Biochemist: How does a binder cover an aromatic patch while accommodating the charged side chains around it? That is the problem at this site on a DUF6922 domain-containing protein from the Parcubacteria group.

The target sequence is: METQEILKKRSLFWDVGKLDVEKNARFIMERILNFGDVEDFRWARDIYGSDKLKESLLSSRTLNDRSLLFWCNYFKLDKDQCLKTQSSRKQSAFWKR

The starting minibinder, of 88 residues, is: SKKEKRKEAIEKILDEVDESNGKKLSPELRKAIIDLLENDYADVFSDEFSLFMLKFLLIELIEKEGMSEEEIKESIKNQFDFYLENEN

The predicted pose of the binder on its target:
């Protein structure tokens, strides 16, 4: 799948204009981790590498709970760190209800 | 029925896995996966994210090759158990 095709997918990028693979890398990775299918993830892994995906996963405040936990387990990251990140996000969402 | 819809969704995912890999899962493995999910994870079912997890794991596990059917089943169990234990 080519970069232009992925960056134009409405299922991923419904709310933004033109994206740059390098300038907008963090945003693109977070959207794919939240909403991408298998092919989108493989493209991101090929383009950015596993290390950048892990960094985005652990530092993101925009990933939903299910995606955070799935990818944390997939990447074999520290379960306690992933659960701590989940708790922080849930606490924030609770106050913003 | 809800059980029939769940089985159809799982089977559709397995068909997509076959297509992605260019090779069919053995009938024995296909049946084992369906039985595992319906017997041990029936309550996880119709959730669209659970189906994504199944598809992703099967495509990635089979691509890595060298995994036995038992290892594939254990990987599915581990991921679904982790998801269920931490869904709260």
């Amino acid at each position: 799948m080519e970069t232009q095709e992925i960056l134009k997918k409405r299922s991923l990028f419904w709310d933004v204009g033109k994206l740059d693979v390098e300038k907008n890398a963090r945003f693109i990775m977070e959207r794919i981790l939240n909403f991408g299918d298998v092919e989108d993830f493989r493209w991101a892994r090929d383009i950015y590498g596993s290390d950048k995906l892990k960094e985005s996963l652990l530092s993101s405040r925009t990933l939903n709970d299910r995606s955070l936990l799935f990818w944390c387990n997939y990447f074999k990251l520290d379960k306690d760190q992933c659960l701590k990140t989940q708790s922080s996000r849930k606490q924030s969402a609770f106050w913003k209800r | 029925s809800k059980k029939e819809k769940r089985k159809e969704a799982i089977e559709k995912i397995l068909d997509e896995v076959d297509e992605s890999n260019g090779k069919k899962l053995s009938p024995e493995l296909r049946k084992a996966i369906i039985d595992l999910l319906e017997n041990d994870y029936a309550d996880v079912f119709s959730d669209e994210f659970s189906l994504f997890m199944l598809k992703f794991l099967l495509i990635e596990l089979i691509e890595k090759e060298g995994m036995s059917e038992e290892e594939i089943k254990e990987s599915i169990k581990n991921q679904f158990d982790f998801y269920l234990e931490n869904e709260n």

Structural biologist: The binder lays helices 3 and 4 across the target's F70, W71 and Y74, with target arginines R42, R45 and R66 nearby. All structures here are predicted, and every effect on binding comes from a computed interface score rather than an experiment.

Biochemist: Binder F49, in helix 3, rests against target R66, S67 and F70. What does F49M do?

Structural biologist: The score is essentially unchanged, so the starting design remains the running best. Methionine reaches the same residues, suggesting that the ring is dispensable.

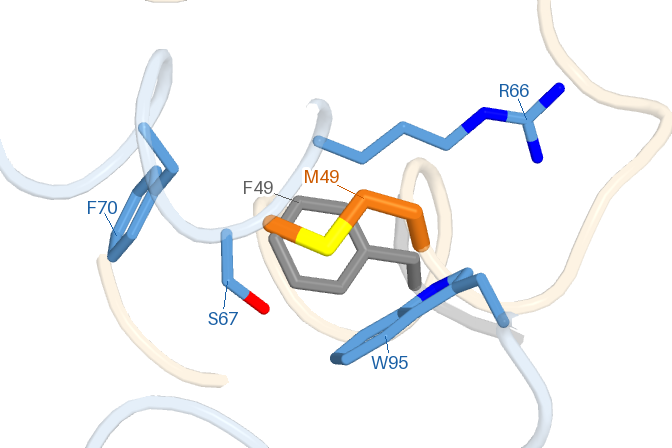
F49M, with the old side chain gray, the new one orange, and target residues including R66, S67 and F70 blue. In every panel, a dashed line is a polar contact in that particular model; the text follows the consensus of the predictions, so the two can differ.

Biochemist: Along that helix, F56 sits among target V38, F41, F70, W71 and Y74. What about F56M?

Structural biologist: The variant is predicted to bind more weakly and has no reliable pose. A flexible chain may fill this aromatic pocket less well than a ring.

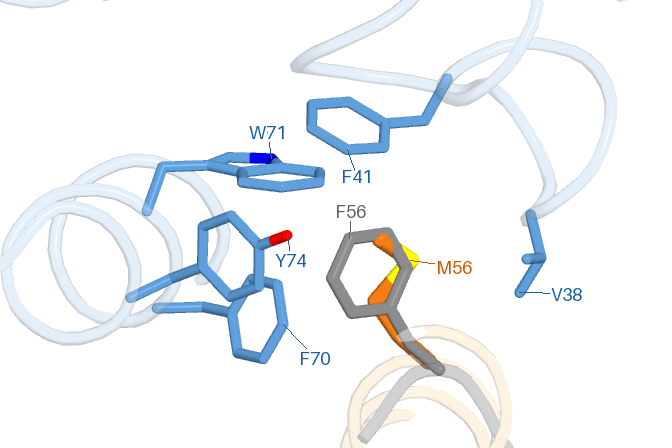
F56M among target V38, F41, F70, W71 and Y74.

Biochemist: Binder loop residue D47 pairs with target R66. In helix 3, I59 touches target V38, while E60 pairs with R42 and R45 and hydrogen-bonds to Y74. How does D47K/I59E/E60R fare?

Structural biologist: It is far inferior by the score, with no dependable placement. Positive charges facing arginines probably repel, though the replacements cannot be judged separately.

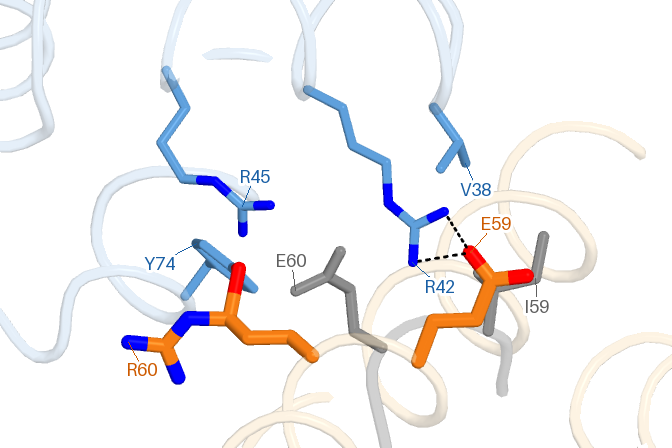
E60R and I59E near target V38, R42, R45 and Y74.

Biochemist: Back in the target's aromatic pocket, what happens with F56I?

Structural biologist: It is computed to be unfavorable. The pose is uncertain, but branched isoleucine presumably cannot reproduce phenylalanine's flat face.

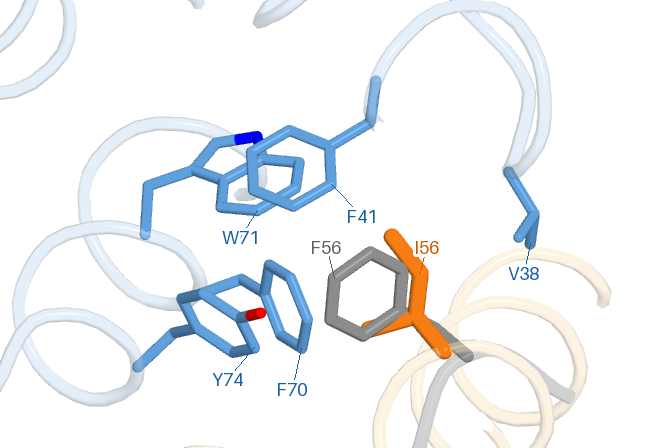
F56I with target V38, F41, F70, W71 and Y74.

Biochemist: F56A/F82K/N88D changes that pocket residue, helix 4's F82, which lies against target L69, N73 and K79, and the terminal N88, which has no steady partner. The result?

Structural biologist: Predicted binding is much weaker, and no convincing complex emerges. Removing both rings probably costs considerable packing.

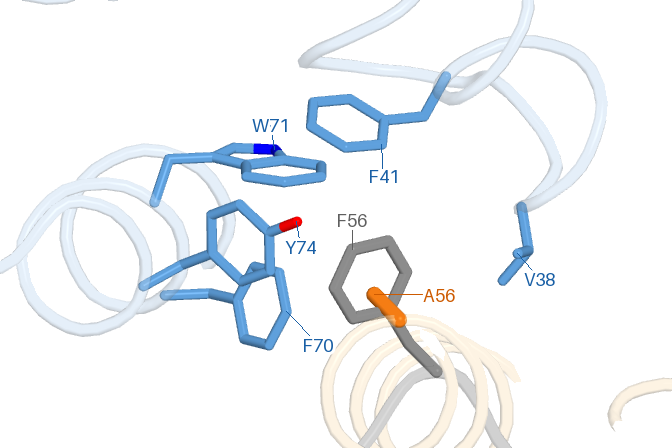
F56A beside target V38, F41, F70, W71 and Y74.

Biochemist: Binder Q79, in helix 4, contacts target F70 and hydrogen-bonds to N73. And Q79H?

Structural biologist: It is predicted to bind more tightly and becomes the running best. Histidine lies against target N73 without the hydrogen bond, so the contacts do not explain the gain.

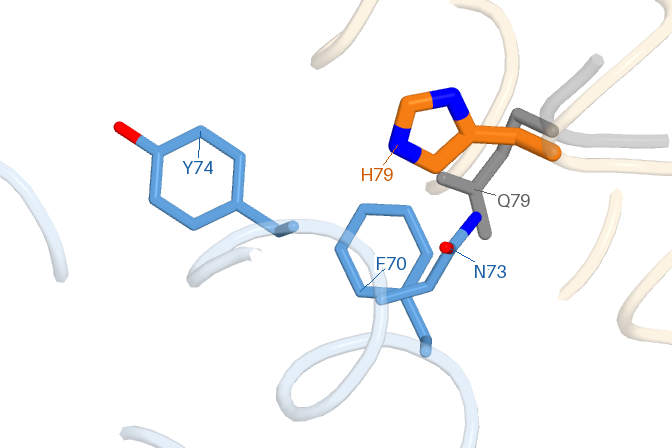
Q79H near target F70, N73 and Y74.

Biochemist: A turn along, binder Y83 leans on target R66. What does Y83I do?

Structural biologist: It is superior by the score and is carried forward. Isoleucine meets target L69 and F70, which plausibly suit its compact hydrocarbon chain. Binder N78, N86 and E87 also gain polar contacts with target N73, Q86 and R66, respectively.

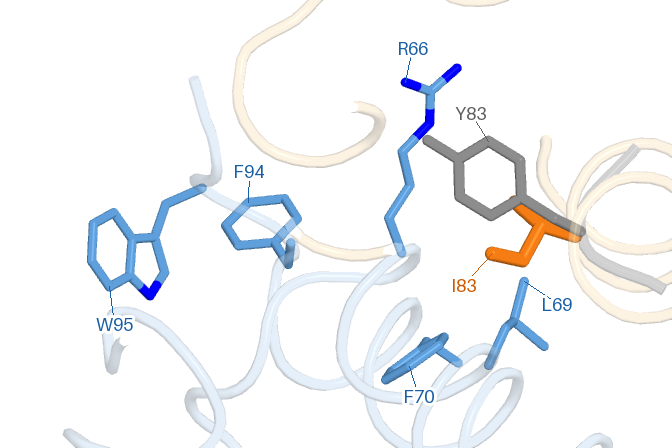
Y83I beside target R66, L69 and F70.

Biochemist: Consider F52Y/F56A/E60Q/I83L. Binder F52, in helix 3, touches target D37, V38 and W71. The others fill the pocket, pair with target R42 and R45, and cover target L69 and F70.

Structural biologist: That combination is computed to be strongly unfavorable, with no trustworthy pose. Emptying the pocket while neutralizing E60 is a plausible cause, but nothing isolates either change.

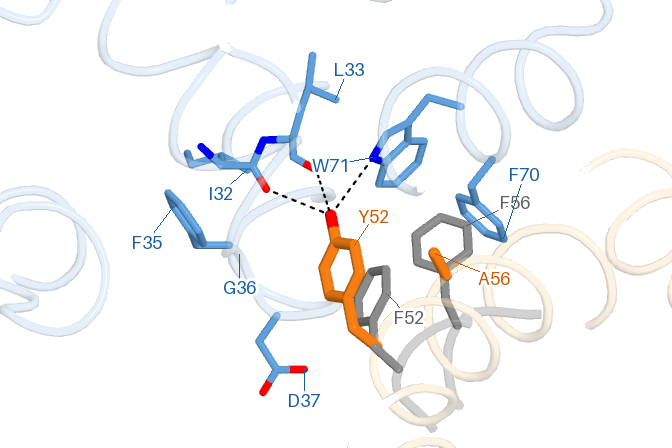
F52Y and F56A with target residues including D37, F70 and W71.

Biochemist: What about F56Y, which adds a hydroxyl to the ring in the pocket?

Structural biologist: It is inferior to the running best by the score. Tyrosine keeps the pocket contacts and hydrogen-bonds to target Y74, but binder F49 loses target F70 and binder N78 loses its bond to N73. Accommodating the hydroxyl may shift the interface.

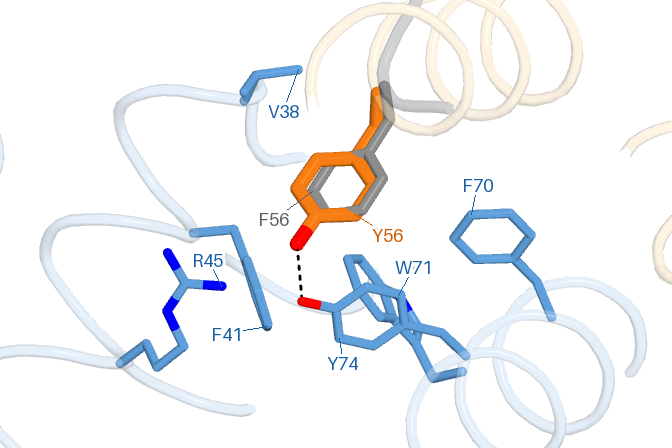
F56Y among target V38, F41, F70, W71 and Y74.

Biochemist: Binder A9, in helix 1, has no steady target contact, loop residue V44 grazes target R66, and F49 meets R66, S67 and F70. How does A9L/V44D/F49M compare?

Structural biologist: Tighter binding is predicted, and all three are kept. D44 forms a salt bridge with target R66, while M49 rests on S67 alone. Since F49M was neutral earlier, the charge pair is an attractive explanation, though A9L could contribute.

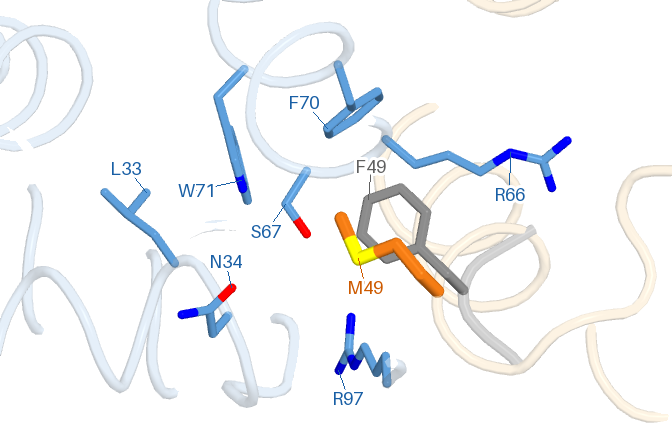
F49M with target residues including R66, S67 and F70.

Biochemist: Binder F82 still lies against target L69, N73 and K79. What comes of F82R?

Structural biologist: The replacement is computed to be unfavorable. Arginine hydrogen-bonds to target N73 but gives up L69, and binder N78 loses its bond to N73. Nonpolar coverage seems more useful here than a positive charge beside target K79.

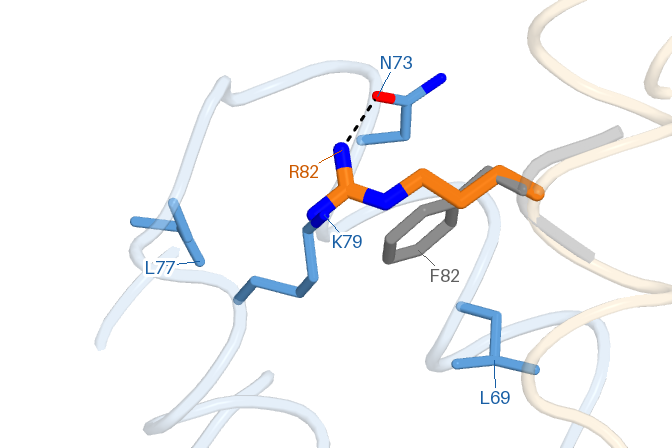
F82R near target L69, N73 and K79.

Biochemist: Binder L57, in helix 3, presses against target F70. And L57S?

Structural biologist: This variant is predicted to bind far more weakly. Serine hardly reaches F70, and binder D44 loses its salt bridge to target R66. Leucine may both cover the ring and support the binder's own packing.

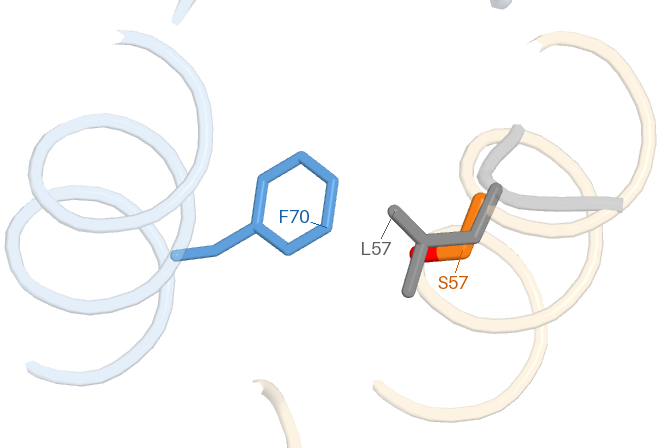
L57S beside target F70.

Biochemist: L61, on the same helix, makes no lasting target contact. What does L61G do?

Structural biologist: It is superior by the score and joins the running best. Glycine makes no contact either, binder E60 loses its hydrogen bond to target Y74, and binder K64 approaches the like-charged target R45. None of that accounts for the improvement.

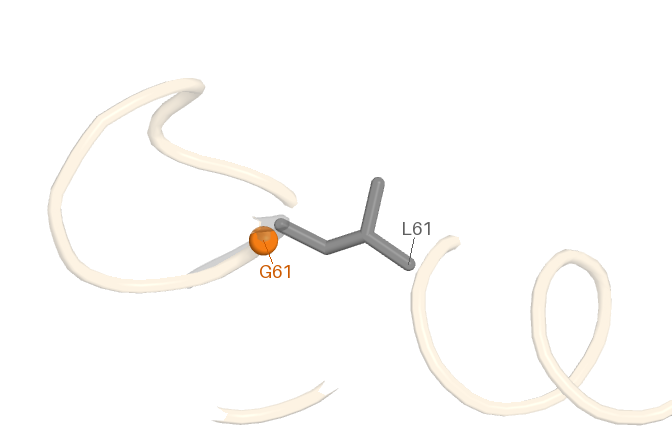
L61G, with no target residue close enough to be drawn.

Biochemist: Helix 3's K55 now pairs with target D37 and touches V38. How about K55N?

Structural biologist: Weaker binding is predicted. Asparagine only brushes target V38 and loses the salt bridge, so lysine's length and charge probably both matter.

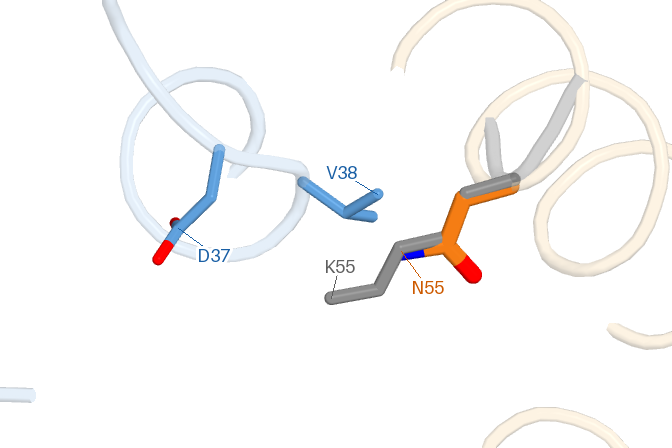
K55N near target D37 and V38.

Biochemist: Take E38L/D44G/S50I/I83V. Binder E38, in helix 2, has no steady partner. D44 now just skims target R66, helix 3's S50 hydrogen-bonds to it, and I83 contacts target R66, L69 and F70.

Structural biologist: The set is inferior by the score. V83 keeps those contacts and G44 makes a backbone hydrogen bond to target R66, but L38 and I50 engage nothing steadily. Binder D47 loses its salt bridge, and M49 loses target S67 and F70. A loosened network around target R66 may be responsible.

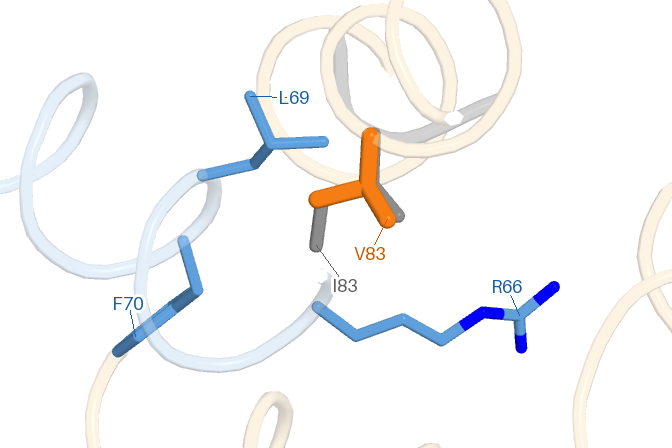
I83V beside target R66, L69 and F70.

Biochemist: And E38L/A42G/I59K/K64E? Binder E38 and loop residue A42 lack steady target contacts, I59 touches target V38, and helix 3's K64 sits near target R45.

Structural biologist: Together they are computed to be favorable, giving a new running best. L38 and G42 stay off the target. K59 keeps target V38 and pairs with E39, despite nearby R42, while E64 lightly touches target R42 and R45. Better charge matching is a likely reason, although no single replacement can take the credit.

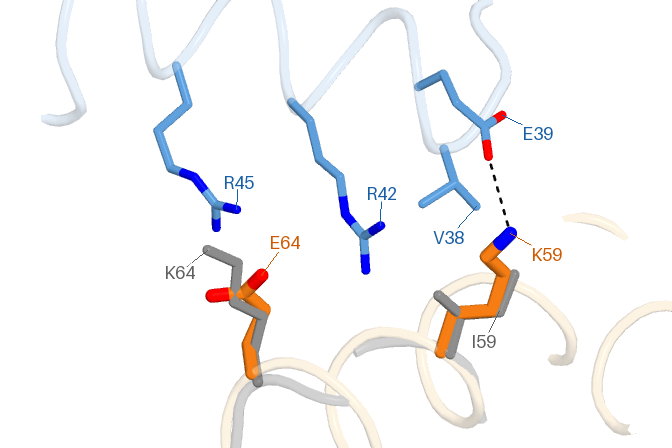
I59K and K64E with target V38, E39, R42 and R45.

Biochemist: What of E60V/H79I/F82K/N88D? Binder E60 pairs with target R42 and R45, H79 meets F70 and N73, F82 covers L69, N73 and K79, and N88 grazes Q86 and K90.

Structural biologist: It is predicted to bind more weakly. I79 keeps its partners, but V60 makes only glancing contacts, K82 trades packing for a hydrogen bond to target N73, and D88 has no steady partner. Binder E64 takes over the arginines, apparently without making up for the losses.

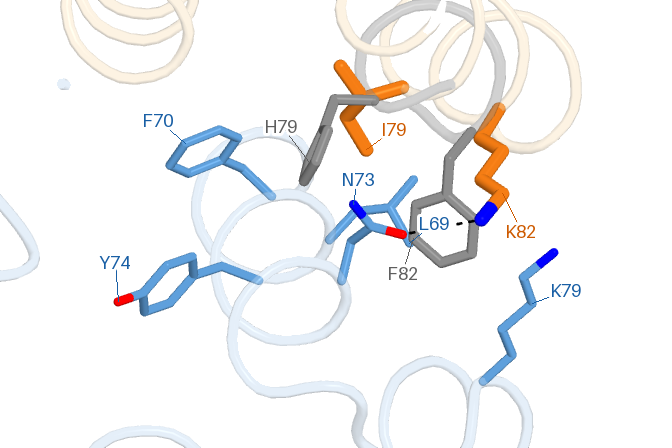
H79I and F82K near target L69, F70, N73 and K79.

Biochemist: How does E60L alone fare, replacing that partner of target R42 and R45?

Structural biologist: By the score it is inferior. Leucine settles against target F41 and Y74, and binder E64 again picks up the arginines, but binder D47 and M49 lose packing against target R66 and F70, respectively. An acid seems to suit position 60 better than a hydrophobic chain.

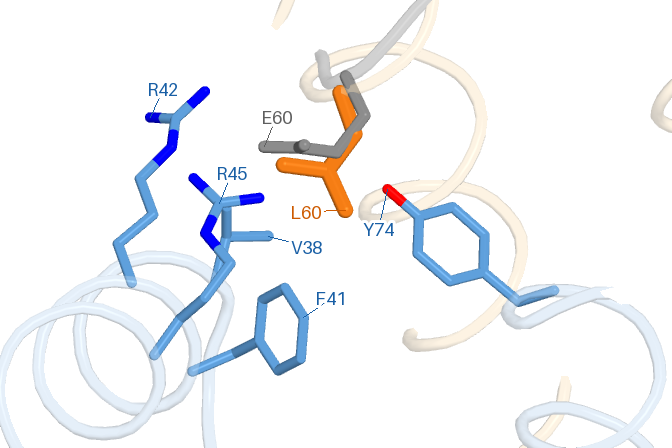
E60L among target F41, R42, R45 and Y74.

Biochemist: Which design is best overall?

Structural biologist: The one carrying A9L/E38L/A42G/V44D/F49M/I59K/L61G/K64E/Q79H/Y83I. It is predicted to bind far more tightly than the start, with a confidently modelled interface.

Its sequence is: SKKEKRKELIEKILDEVDESNGKKLSPELRKAIIDLLLNDYGDDFSDEMSLFMLKFLLKEGIEEEGMSEEEIKESIKNHFDFILENEN

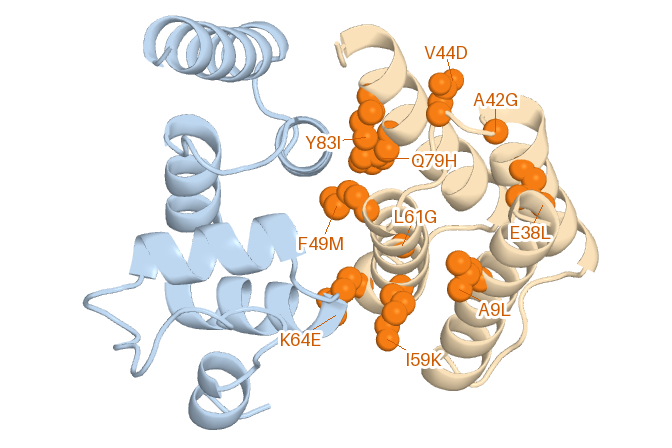
The final complex, with the target pale blue, the binder pale orange and side chains that differ from the start as orange spheres.

Biochemist: So what does this target want from a binder?

Structural biologist: The predictions favor a nonpolar center. That means phenylalanine at binder position 56 in the aromatic pocket, leucine at 57 against target F70, and phenylalanine at 82 and isoleucine at 83 over the target's L69 and F70 region. Histidine is preferred to glutamine at 79, while 49 accepts methionine or phenylalanine.

Around that center they favor complementary charges: glutamate at 60 facing target R42 and R45, acidic loop residues near target R66, and lysine at 55 facing target D37. The evidence for binder D44, K59 and E64 comes only from combinations, and the benefit of glycine at 61 is unexplained. The predictions argue against removing or hydroxylating the ring at 56, putting a small polar residue at 57, placing a positive charge at 82, or giving up the charges at 55 and 60.